# Editing a minibinder against an archaeal PRC-barrel domain protein

Target sequence: MAKVFAKNLSSKQVMTTDGTELGTLYNITMDLDTSELVDLMIKPDMNVDTSDFQKDDQYILLPFESVRAIKDYIVVDKKIAKGMQSAE

Starting binder sequence: SKSDKEFQREVINLLKQIGAAEVAGESTSRLRIQLQSIADQYVAALRRRGAGGRILLTIKLDQDILIALPNQ

Structure prediction before any mutation:
């Protein structure tokens, strides 16, 4: 399993696999019961339609499992990101 | 009693130590036991204050914490 330091993800842009830019990575969350990473917290770009995503205040939450590539952008699977795996 | 900020700092520091040990090729077993112990104490404190469901810690991206990525 590939590993990267959190500081190397700072301020990366996030996009879906179909090329839709969502916003900027703000933070990552860890489940304290399991010590596992669970969500990306994304600050959405202005005018991004956030209606299909889970939200926390001004941030959208994408399941960590939705990540498909981390290069210049963090690329997430659109289906997983939109709640097939993160309903509620 | 220990504050939320103190618990969070201790968890973060242990995560940093685990990342450093992994890079150095050293065992992380003792550090992971310590991490779970601190996390359990924090969860218990939050549950006493009425927290339910999944309890999440926010990790700031300016930290030297090693993150395991899904395969691309």

The target is a PRC-barrel domain protein from Archaea. The 72-residue binder pairs its first strand with the target strand around I28 and M30, and its second with the target strand around A2 and V4. The binder's helices add side-chain contacts, with the second helix resting against the target loop that holds L32 and D33.

All structures and binding effects described here are model predictions, not experimental results. Each mutant is compared with the parent, meaning the best design so far.

## 1. L57Y

Binder L57, in the first strand, makes a backbone hydrogen bond with target M30 and rests against target L32. With tyrosine here, predicted affinity is lower, and the parent stays.

Y57 keeps both contacts, but binder L15 loses touch with target M30. The polar hydroxyl may suit this greasy patch poorly, or the ring may disturb its present neighbours.

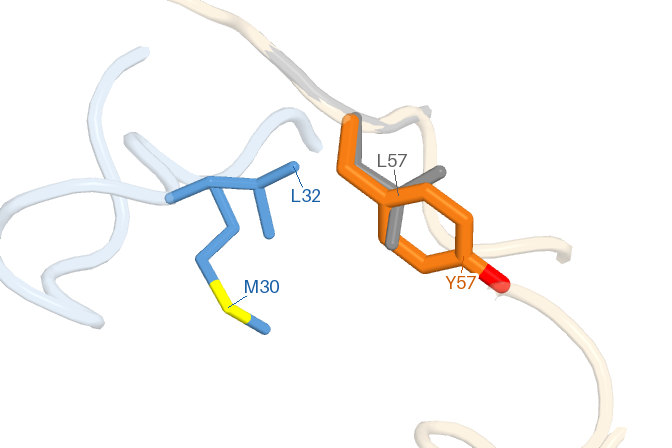
L57Y beside target M30 and L32, with the old side chain gray, the new one orange and target residues blue. Only one of the repeated predictions is pictured each time, with dashes for its possible hydrogen bonds; the description keeps to bonds found in a majority of the models.

## 2. L61D

Binder loop residue L61 lies against target S10, L25, Y26, N27 and I28, and its backbone bonds to target K7. Aspartate makes predicted binding far weaker, so leucine remains.

The model cannot place this mutant reliably, leaving no new contacts to interpret. Burying a charge where leucine was enclosed is probably costly.

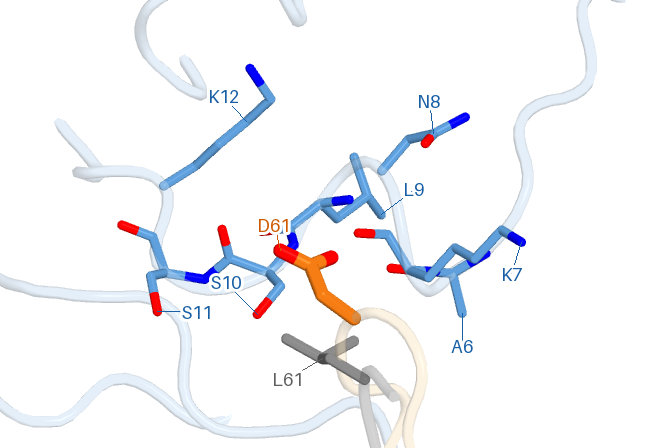
L61D laid onto the parent's pose, near target A6, K7, L9 and S10.

## 3. R54Y + D64Q

Both edits replace binder loop residues that form salt bridges, R54 with target D31 and D64 with target K7. The mutant is a poorer predicted binder and is dropped.

Y54 still touches target D31, and Q64 touches target F5 and K7, but both bridges are gone. Binder I67 also loses target A6 and F64. Lost charge pairing is a plausible cause, though this mutant cannot separate the two edits.

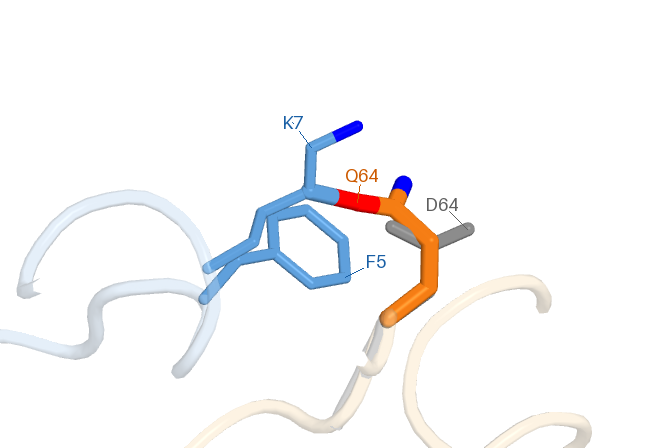
D64Q with target F5 and K7.

## 4. I67Y

In the binder's second strand, I67 pairs with the backbone of target V4 and nestles among target A6, L37 and F64. By the model, the tyrosine mutant is less likely to bind, and I67 is retained.

Y67 preserves most of these contacts but trades target F64 for I28. The longer, polar-tipped side chain may fit this hydrophobic hollow less well.

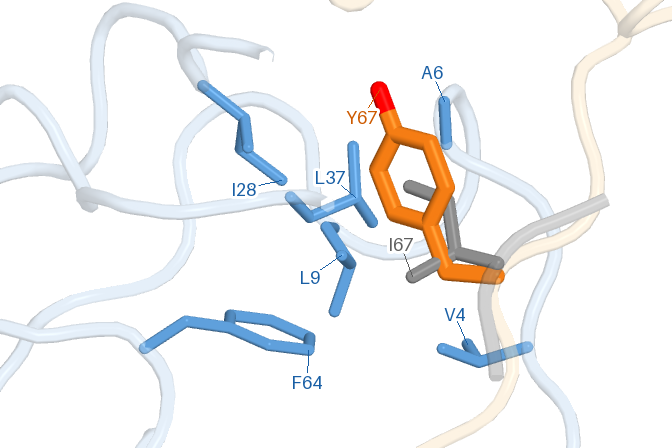
I67Y among target V4, A6, I28, L37 and F64.

## 5. A39G + L57D

Binder A39, in the second helix, only grazes target L32, while L57 sits against it and bonds to the backbone of target M30. Predicted binding is weaker, and neither edit is kept.

The edited positions keep their contacts, and binder D40 now lies near the like-charged target D33. That repulsion, a carboxylate on a nonpolar patch and glycine's tendency to loosen helices could each contribute.

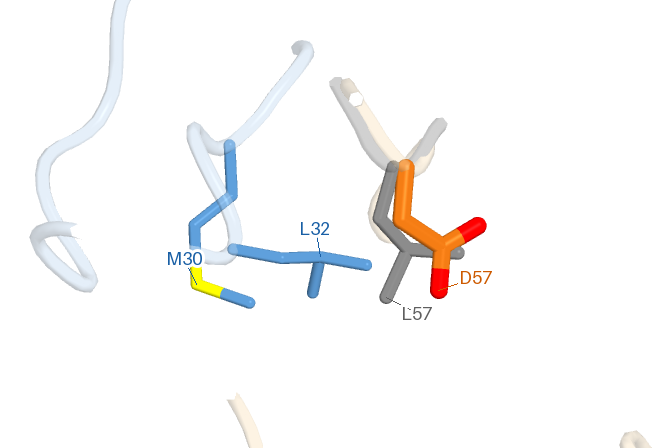
L57D next to target M30 and L32.

## 6. R54Y

Binder R54, the salt-bridge partner of target D31, now changes alone. Predicted affinity is lower, so the parent keeps arginine.

Y54 leans on target D31 but cannot complement its charge. With no other contact changing, the lost bridge is the likely reason. Whether D64Q also hurts in mutant 3 remains open.

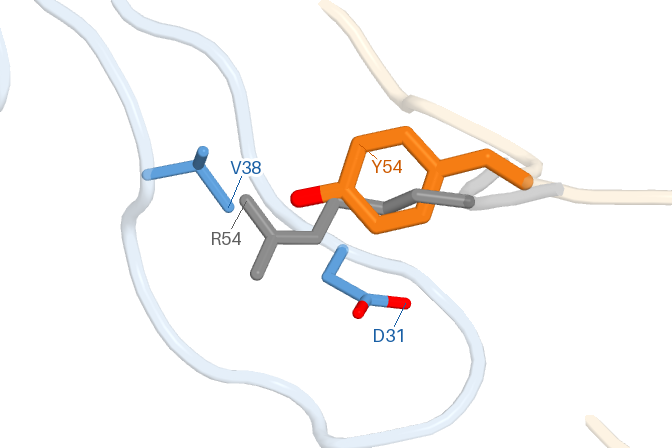
R54Y with target D31 and V38.

## 7. Q36R

From the binder's second helix, Q36 makes only glancing contact with target L32, D33 and S35. Arginine gives stronger predicted binding, and this mutant becomes the parent.

R36 hydrogen-bonds to target S35 and to the backbones of target L32 and D33. Its reach and multiple donors probably let it grip a loop that glutamine only skims. Elsewhere, binder V43 gains target D33, while binder L61 gains target L9 and loses its backbone bond to target K7.

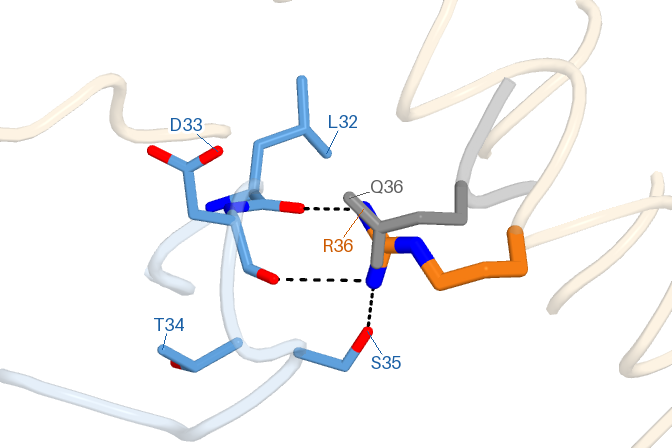
Q36R beside target L32, D33, T34 and S35.

## 8. L66Y

Binder L66, in the second strand, lies across target K3, V4 and F5. Tyrosine yields a poorer predicted binder and is not adopted.

Y66 touches the same residues. Some contacts appear elsewhere, but binder L56 loses target V38 and binder P70 loses target V67. The ring may shift how the binder sits, although the contacts offer no clear explanation.

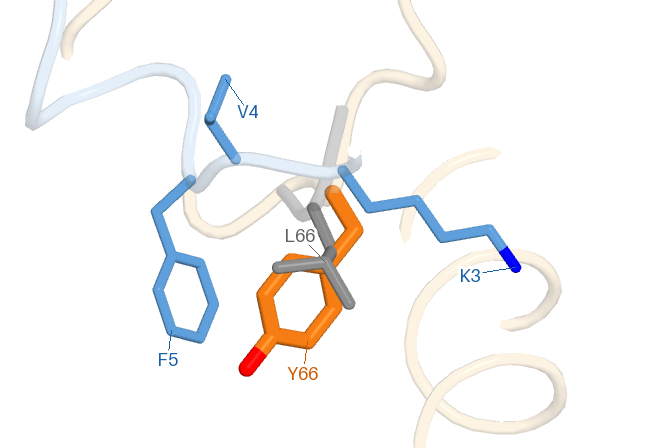
L66Y over target K3, V4 and F5.

## 9. L66F

The same binder leucine, spanning target K3 to F5, becomes phenylalanine. Predicted affinity is much lower, and L66 stays.

F66 retains the local contacts, but among other changes, binder V23 parts from target F5 and binder L56 from target V38. Since both aromatics lose, ring bulk or shape is a likelier problem than the hydroxyl. Why phenylalanine fares worse is unclear.

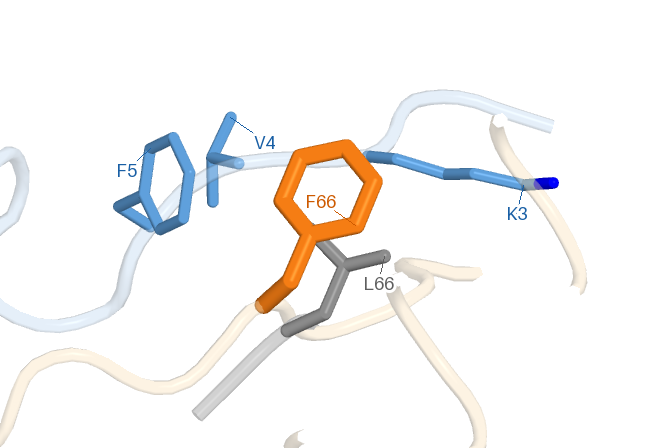
L66F over target K3, V4 and F5.

## 10. L69Y

Further along the binder's second strand, L69 bonds to the backbone of target A2 and touches target A2 and I70. The model finds this mutant more likely to bind, so L69Y joins Q36R in the parent.

Y69 holds those contacts and adds target K3, V4, F64, V67 and A69. The binder's tail also engages, with N71 against target A2 and Q72 backbone-bonded to target R68, although binder L61 and P70 shed some contacts. The ring seems to fill space that leucine leaves open.

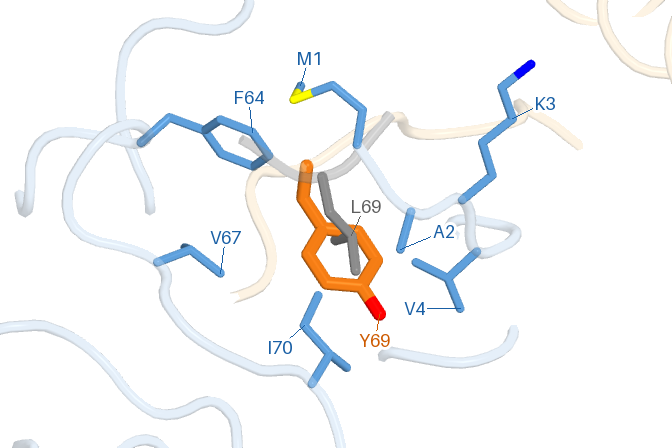
L69Y among target A2, K3, V4, F64, V67 and I70.

## 11. L61K

In the current parent, binder L61 is surrounded by target L9, S10, L25, Y26 and N27. The lysine mutant is a far poorer predicted binder and is discarded.

No dependable bound arrangement emerges. Both charge signs now fail here, which suggests that the site needs a nonpolar side chain.

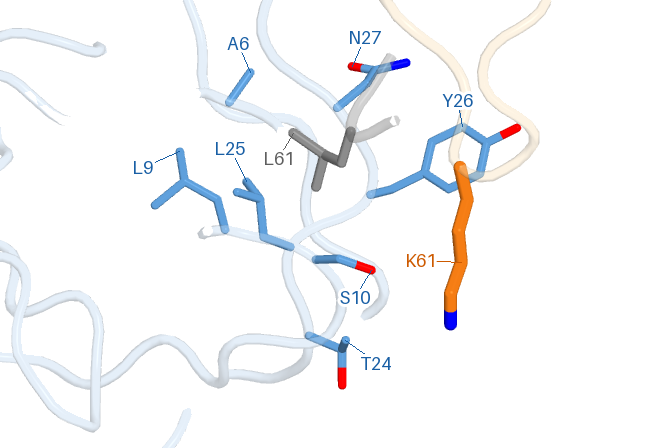
L61K laid onto the parent's pose, near target L9, S10, L25, Y26 and N27.

## 12. A39M + L57F

Binder A39 scarcely reaches target L32, while binder L57 contacts it and pairs with the backbone of target M30. Predicted affinity is higher, and both edits enter the parent.

M39 and F57 each press against target M30 and L32, and the backbone bond persists. Binder L15 and I59 give up target M30. The larger nonpolar pair probably covers this patch more fully, but neither edit can be credited alone.

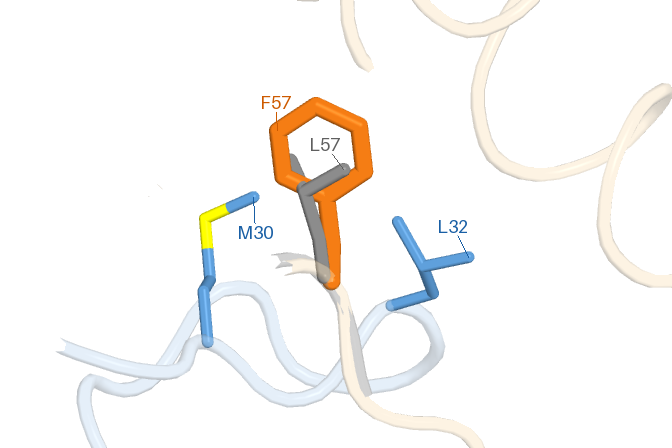
L57F next to target M30 and L32.

## 13. I55L

Binder loop residue I55 touches target L32 and shares a backbone hydrogen bond with it. Predicted binding is essentially unchanged, and the parent keeps I55.

L55 makes the same contacts. A backbone bond needs no particular side chain, and these isomers offer similar nonpolar surface, which may explain the tolerance.

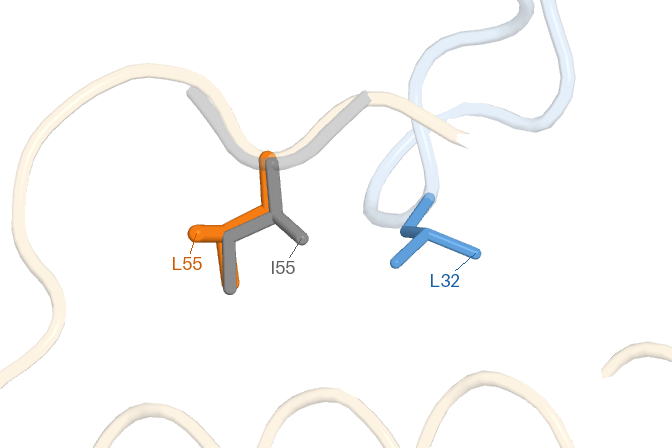
I55L beside target L32.

## 14. F57I + Y69L

Binder F57 covers target M30 and L32, while binder Y69 spans target A2 to V4, F64, V67, A69 and I70. Replacing both rings makes predicted binding much weaker, so both remain.

I57 keeps the same partners, but L69 reaches only target A2, V4 and I70, and binder N71 and Q72 lose their contacts. Undoing mutant 10 likely accounts for part of the drop, though F57I may contribute too.

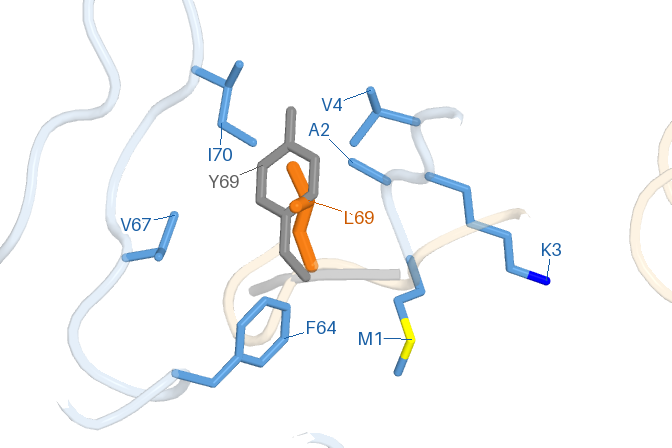
Y69L among target A2, K3, V4, F64, V67 and I70.

## 15. T58V

Binder T58, in the first strand, rests on target N27. With valine, predicted affinity is about the same, and threonine stays.

V58 also rests on target N27. Valine mimics threonine's branched shape, so the hydroxyl appears to matter little.

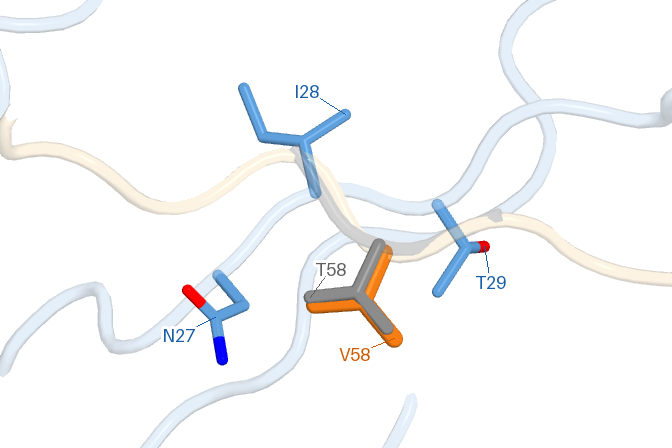
T58V with target N27, I28 and T29.

## 16. D64L + Q72N

Binder D64 forms a salt bridge with target K7, and the binder's terminal Q72 bonds to the backbone of target R68. By the model, this mutant is far less likely to bind, and the parent stands.

Both interactions vanish: L64 merely brushes target A6, and N72 hardly meets target R68. Binder L61 also loses target S10 and Y26. Losing the bridge may loosen that loop, but the effects of the two edits cannot be separated.

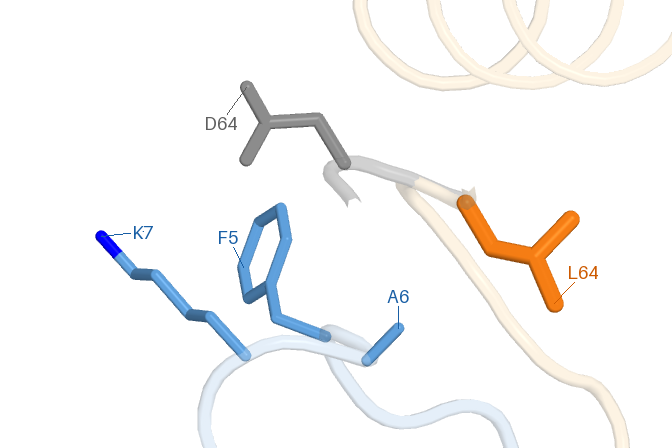
D64L near target F5, A6 and K7.

## The final design and what the target wants

The best design is mutant 12, carrying Q36R + A39M + L57F + L69Y. Its predicted binding is far stronger than that of the starting binder, and its interface is modelled with confidence.

Final binder sequence: SKSDKEFQREVINLLKQIGAAEVAGESTSRLRIQLRSIMDQYVAALRRRGAGGRILFTIKLDQDILIAYPNQ

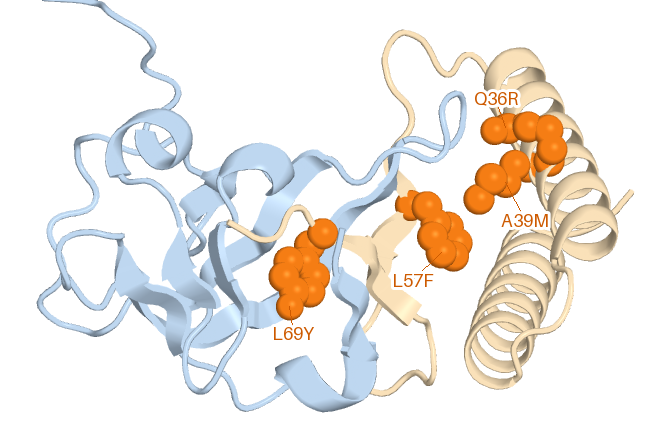
The final complex, with the target pale blue, the binder pale orange and side chains that differ from the start as orange spheres.

The predictions favor a binder that pairs its backbone with both target strands, through binder positions 57, 59, 67 and 69, and covers the adjoining nonpolar surfaces. They favor methionine at binder 39 together with phenylalanine at 57 over target M30 and L32, tyrosine at binder 69 near target F64 and I70, and leucine at binder 61 as an anchor. Aliphatic side chains suit binder 66 and 67, while 55 and 58 each tolerate a conservative swap.

Around this core, the predictions favor arginine at binder 36 to hydrogen-bond with the target loop, and a positive charge at binder 54 facing target D31. A negative charge at binder 64 facing target K7 also looks worth keeping, though it is never edited alone. They disfavor a charge at binder 61, aromatic rings at 66, tyrosine at 54, 57 or 67, and glycine at 39 combined with aspartate at 57.